Scientist: An arginine on one of the target's helices faces an aspartate of our nanobody, forming a salt bridge. The target is a methyltransferase domain-containing protein from Pseudomonadota, and both chains are numbered sequentially.

Target: MAHQGDENMSNHTNVNFLETGNDETERLALEECIKRQRFDQRVSVLVIPAGRCELAIKFARLGAQVVAADLASWRSEVDGRILANGQHDNITYLEGSVSHFPENPPGEPFDIIVIRRGLCHMPYEQARRAVRQLLLNLKIGGRLYVSILGLHSELSDHYADTEVPVEQRFAKLSPALIKKYGITGEVCLYTERNLFMLLLDAGASVLRTLTTTHGNVKAVAVRV

Starting nanobody: DVQLVESGGGLVQPGGSLRLSCAYSGSVSGIFYVDWYRQAPGKERELVAGISKSYVSGADSTNYADSVKGRFTISRDSAKNTVYLQMNSLKPEDTAVYYCNARRLAGGRFQNYWGQGTQVTVSS

Predicted structure:
């Protein structure tokens, strides 16, 4: 069987306008980083997957110590980008994915964990277990920021599992959208309620959820 | 403090081989990976190969730039605190100063150390 999920778990596909951008949750995460540094503590941040490292670079510019985790196959390109941005001292690339993350990564426990998209590339129950494992690396009182592909977005056009409960929702996008975005494997598309329950059931306290104008679903949570 | 000393550079004809060494010493506990970078004249420094300990298996995990895959091999002798870069099938575009870089985590802070570099020249 082909490993369709490995390439799709990374933020190296061209879906940035659907997932991220200069949005409220990323700004809140950066503001939280600033607040925590007021106590002469260096803030420890995990960004997973690393993607193009734009967010990791923003955290590093604030003085944070950042771990950017992604597949080993992307390390050369991403480390080159980190070095080119003058952040080699503040950002470390770590081999890991939301489904296979090291138990004791460098930089743990983290103050802030940011998860971008990768959770939609696995069935709901697997995503819940992945979040639970990542919470073990987060400080008590640490914050988790999640962005995920939304059910109420253009991605639902001809999506077979639109009416399927989230626990059983895992299907390919339409051929047109596969071509447009390069997402070749199955995805689980989320509503706000789906993400809220995922985080709650994983053991986090959920502070807020929102859906962007492009249909991405986002949340802020805390380890208690 | 970590000190890095590169050696093994030199002049070689296309198709030839060289083996670079990076000996690291000092406060070496907490080093979690060691990389080779290179910088050609007028170009930015780029990652060539890296070696780290896998947190899952405990074995070494290696990574290579696309331009060197299949030709270069990175390895580590932990008893000697030395990382090697075996460079085979060398091409003129491999001409550069090669730098060793070590990453250390100590006291919750990442530390980044560079060697002085060693020149590799590939020409006929």

Colleague: That is target R75, paired with binder D35. All the structures and outcomes here are computed predictions, with no binding measured.

Scientist: What do Y33K, N101T, R109S and F110S do together? Binder Y33 rests on target R75, N101 grazes H88, and R109 lies near the like-charged R42. F110 covers target Q65, V67, T92 and P106, and its backbone hydrogen-bonds to Q65.

Colleague: Predicted affinity is lower, and no reliable pose emerges. Losing the F110 ring may uncover a largely nonpolar patch, though any of the replacements could contribute.

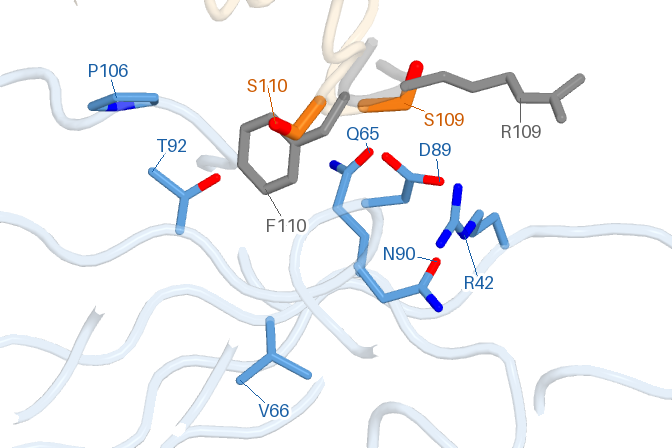
F110S and R109S laid onto the earlier pose near target R42, Q65 and P106, with old side chains gray, new ones orange and target residues blue. The close-ups each come from a single predicted structure, whose polar contacts are dashed; some don't hold up in repeat predictions, and the text doesn't count them.

Scientist: And F32Y, Y33N, I51V and F110S? Binder F32 sits against target T92 and P106, and I51 brushes R75.

Colleague: This mutant is predicted to bind more weakly, again without a dependable pose. Both mutants remove the rings at 33 and 110, so either loss might matter.

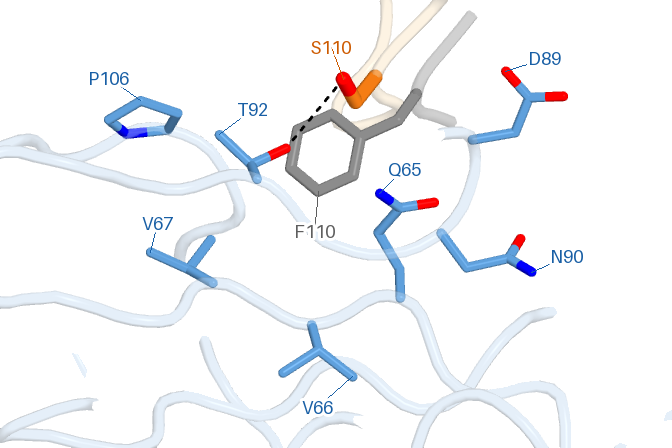
F110S near target Q65, V67, T92 and P106.

Scientist: Suppose we combine Y33F, Y55N and L105I. Binder Y33 meets target R75, Y55 covers L94, P102 and P106, and L105 touches P106.

Colleague: That is expected to reduce affinity, and the pose is uncertain. The other replacements are conservative, so I suspect the small, polar N55 suits that leucine and proline surface poorly.

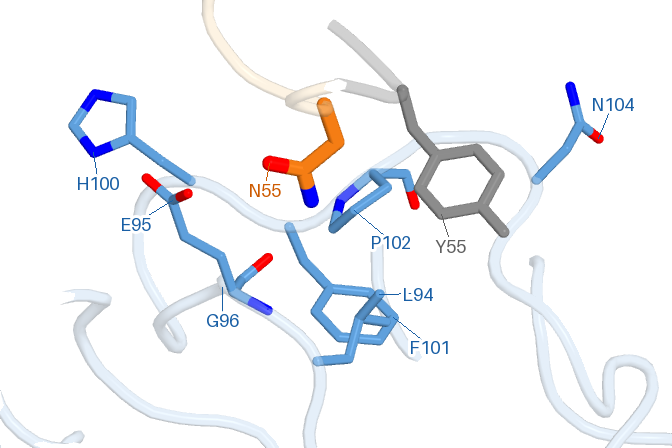
Y55N laid onto the earlier pose near target L94, F101 and P102.

Scientist: How about F32I with G50Q? Binder F32 contacts target T92 and P106, while G50 hardly reaches R75.

Colleague: Predicted affinity is much higher, making this the best design so far. I32 keeps the P106 contact. Q50 lies against target R75 and hydrogen-bonds to D79 and the S76 backbone, while binder Y64 also bonds to S76. Those polar contacts may help, but I32 could share the credit.

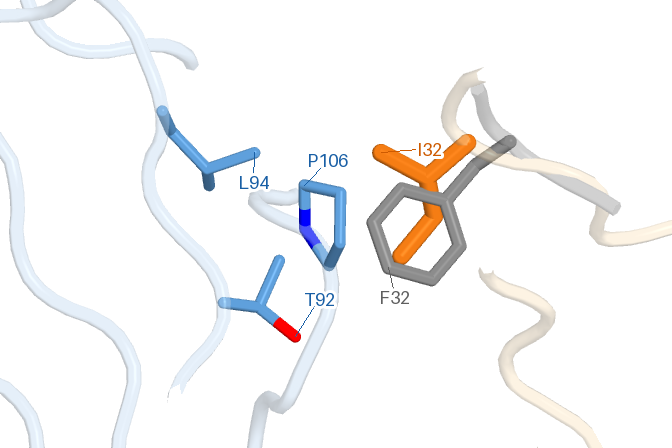
F32I near target T92, L94 and P106.

Scientist: On that background, what about S54N and V56A? Binder S54 hydrogen-bonds to target E95, and V56 leans on it.

Colleague: Predicted affinity is essentially unchanged, so neither is kept. N54 touches target A72 and E95 and bonds to R75, and the A56 backbone bonds to E95. Binder Y33 loses its contact with R75 and Y64 its bond to S76, so gains and losses may cancel.

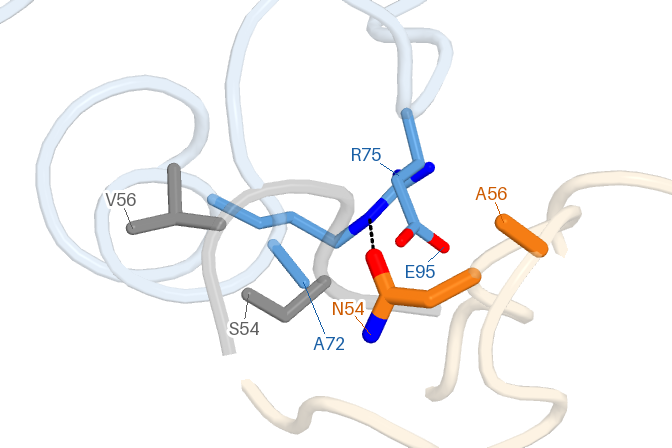
V56A and S54N near target A72, R75 and E95, with the old binder laid onto the new pose.

Scientist: What happens with Y33S, Y55M and L105W? The old residues touch target R75, the L94, P102 and P106 patch, and P106, respectively.

Colleague: They are expected to enhance affinity, and all carry forward. S33 only skims target R75, M55 contacts P102 and P106, and W105 spreads across P106 and G107. Flexible methionine and broad tryptophan plausibly suit this proline-rich loop. The gain comes despite losing the D35 salt bridge, and suggests that position 33 needs no ring.

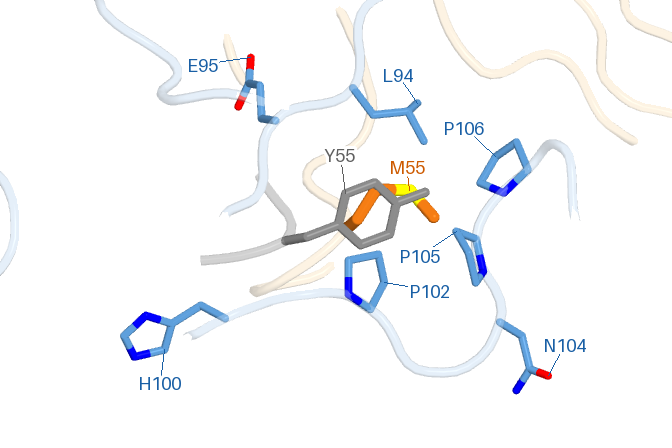
Y55M near target L94, P102 and P106.

Scientist: Consider F110G and N112E. Binder F110 now reaches target G107 as well, and N112 hydrogen-bonds to H88.

Colleague: The mutant is predicted to bind far more weakly, with no trustworthy pose. Glycine removes the ring's packing, and glutamate may bring negative charge close to target D89. Either could be responsible.

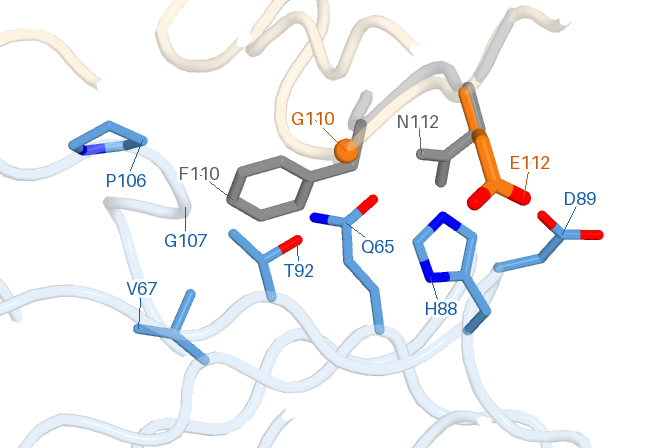
F110G and N112E laid onto the earlier pose near target Q65, H88, D89 and P106.

Scientist: And I32V, S33R, R103N and F110V? Binder I32 touches target P106, S33 skims R75, and F110 fills its usual patch. R103 hydrogen-bonds to target T92 and the H88 backbone.

Colleague: Predicted affinity is much lower, and the pose is unresolved. The shorter residues at 103 and 110 probably cannot span the same contacts, and R33 might repel target R75.

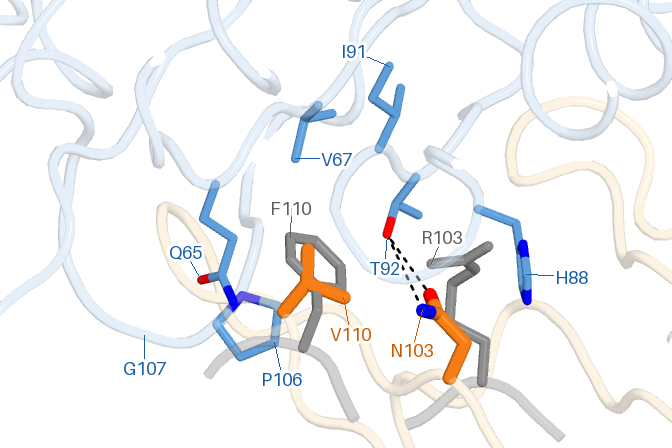
F110V and R103N near target V67, H88, T92 and P106.

Scientist: What of V28T, Q50G, V56I and G58P? Binder V28 and G58 make no lasting contact. Q50 lies on target R75 and bonds to D79, while V56 now just grazes H100.

Colleague: This mutant is predicted to bind more tightly and becomes the best design so far. I56 nestles against target E95, G96, S97 and H100, while T28 and P58 stay clear of the target. With glycine back at 50, binder D35 regains its salt bridge, Y37 bonds to target D79, and L47 reaches R75. So Q50 seems dispensable here. Isoleucine's extra bulk may help, and proline might stiffen CDR2, but neither effect is isolated.

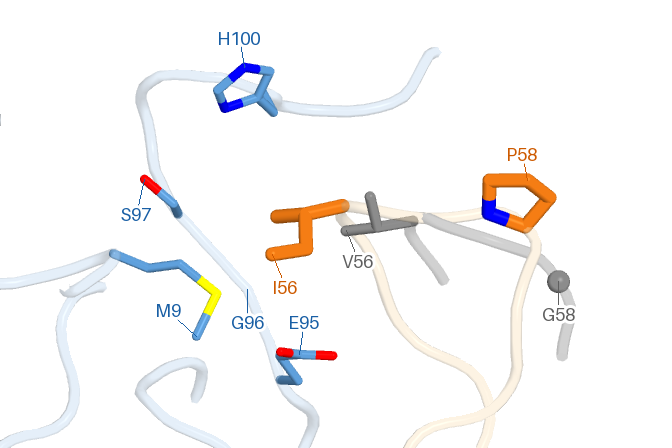
V56I and G58P near target E95, G96, S97 and H100.

Scientist: Take D35G, R103S and F110Y. Binder D35 pairs with target R75, R103 bonds to H88, I91 and T92, and F110 spans the patch from Q65 to G107.

Colleague: Together they are expected to reduce affinity sharply, and no convincing pose remains. Removing both charged side chains likely costs their polar contacts, so we cannot tell whether tyrosine alone would fit at 110.

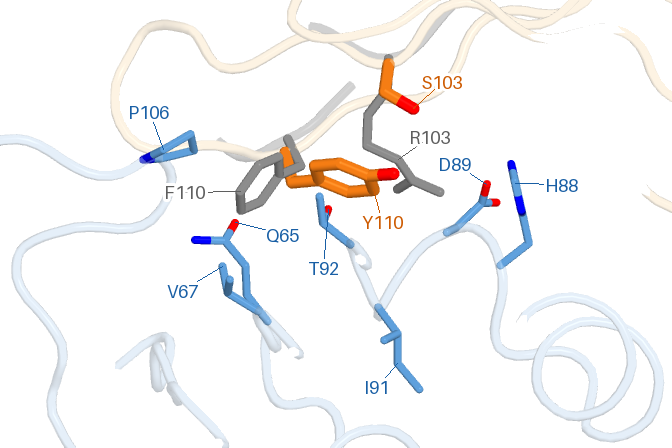
F110Y and R103S laid onto the earlier pose near target Q65, H88, I91 and T92.

Scientist: How do I56F, N101D and R109S fare? Binder I56 contacts target E95 through S97 and H100, N101 bonds to H88, and R109 presses against R42.

Colleague: Predicted affinity is far lower. F56 keeps the other contacts but leaves target E95, as does binder S54, although S61 gains a bond to it. D101 still bonds to H88, and S109 touches R42 without the like charge. These modest shifts do not explain so large a drop.

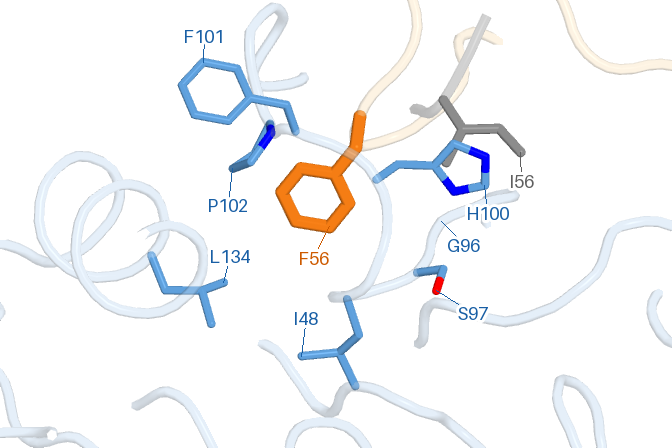
I56F near target G96, S97 and H100.

Scientist: What about G50Y, S54N, G108A and N112S? Binder G50 barely meets target R75, and G108 brushes R42 and Q65. S54 bonds to target E95, and N112 to H88.

Colleague: The mutant is predicted to bind much more weakly and has no reliable pose. Position 50 has accommodated glutamine, but a rigid ring may crowd target R75. The other replacements could also contribute.

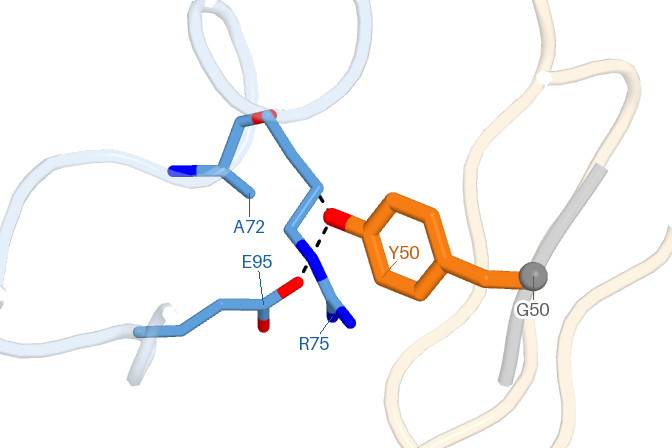
G50Y near target A72, R75 and E95.

Scientist: And R103F with N112W? Binder R103 hydrogen-bonds to target H88, I91 and T92, and N112 to H88.

Colleague: The pair is expected to reduce affinity. F103 rests on target T92, and W112 covers H88, D89 and T92, but the hydrogen bonds from both positions are gone. Added packing apparently does not make up for them on this polar surface.

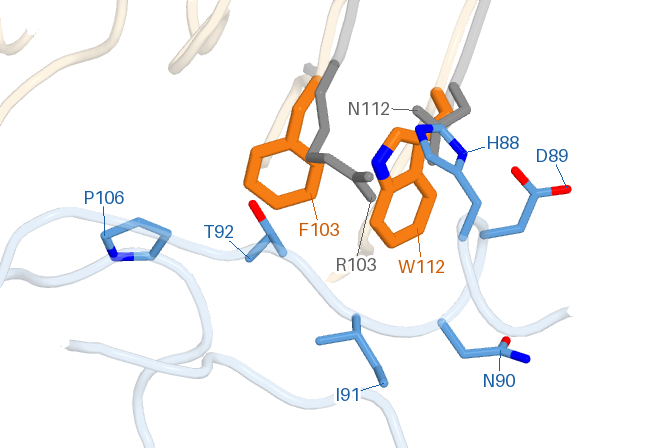
R103F and N112W near target H88, D89, I91 and T92.

Scientist: What follows from I32Y, M55Y and R104K? Binder I32 touches target P106, and R104 has no stable contact. M55 now lies against target L94, G96, F101 and P102, with a backbone-to-backbone bond to E95.

Colleague: Predicted affinity is much lower. Y32 keeps P106 and bonds to target T92, while K104 stays free. Y55 contacts target L94, P102, P105 and P106 but loses the E95 backbone bond. Binder S54 also leaves E95, and I56 leaves G96. The rings may displace CDR2 from a closer fit.

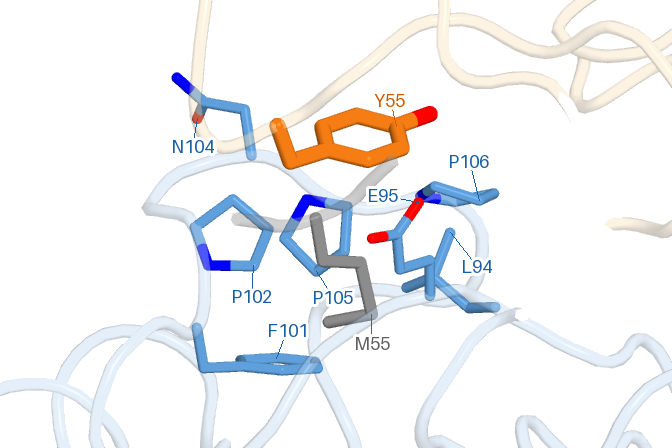
M55Y near target L94, E95, P102 and P106.

Scientist: And D35Y, I56K, W105M and R109V? Binder D35 pairs with target R75, I56 sits by E95 and H100, W105 covers P106 and G107, and R109 abuts R42.

Colleague: They are expected to reduce affinity greatly, leaving the pose undetermined. Losing the salt bridge while disturbing the packing at 56 and 105 is a plausible cause, though the effects cannot be separated.

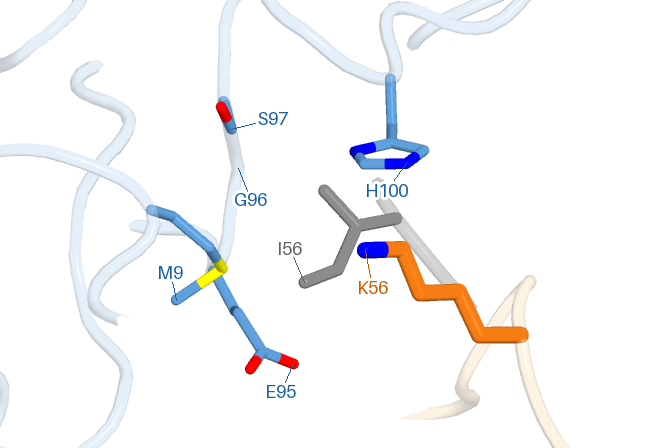
I56K laid onto the earlier pose near target E95, G96, S97 and H100.

Scientist: Which design comes out best overall?

Colleague: The one carrying V28T, F32I, Y33S, Y55M, V56I, G58P and L105W, with G50 restored. Its modelled interface is confident, and it is predicted to bind far more tightly than the start.

Its sequence: DVQLVESGGGLVQPGGSLRLSCAYSGSTSGIISVDWYRQAPGKERELVAGISKSMISPADSTNYADSVKGRFTISRDSAKNTVYLQMNSLKPEDTAVYYCNARRWAGGRFQNYWGQGTQVTVSS

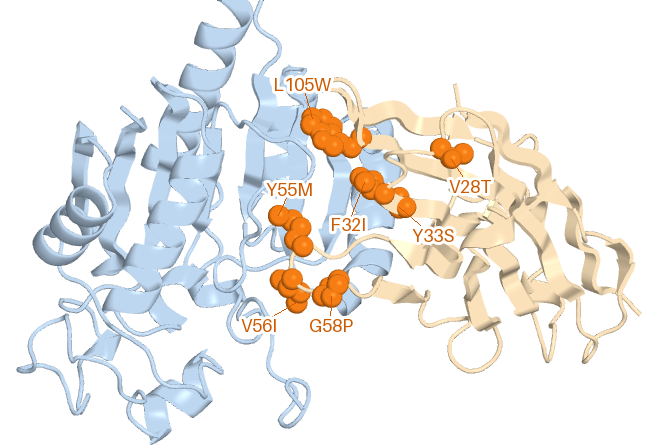
The final complex, with the target pale blue, the binder pale orange and side chains that differ from the start as orange spheres.

Scientist: So what does this target want from a binder?

Colleague: The predictions favor nonpolar side chains along its strands and proline-rich loop: binder I32 and W105 on target P106, flexible M55 by L94 and F101, branched I56 by G96 and H100, and F110 across V67, T92 and P106. Every mutant lacking F110 loses its pose, though always with other replacements present.

They also favor polar partners elsewhere: binder D35 for target R75, Y37 for D79, S54 for E95, and R103, N101 and N112 around H88. They disfavor shrinking 110, trading the hydrogen bonds at 103 and 112 for aromatic bulk, and putting tyrosine at 32, 50 or 55 in the best design. Since the replacements come in groups, each single preference remains an inference.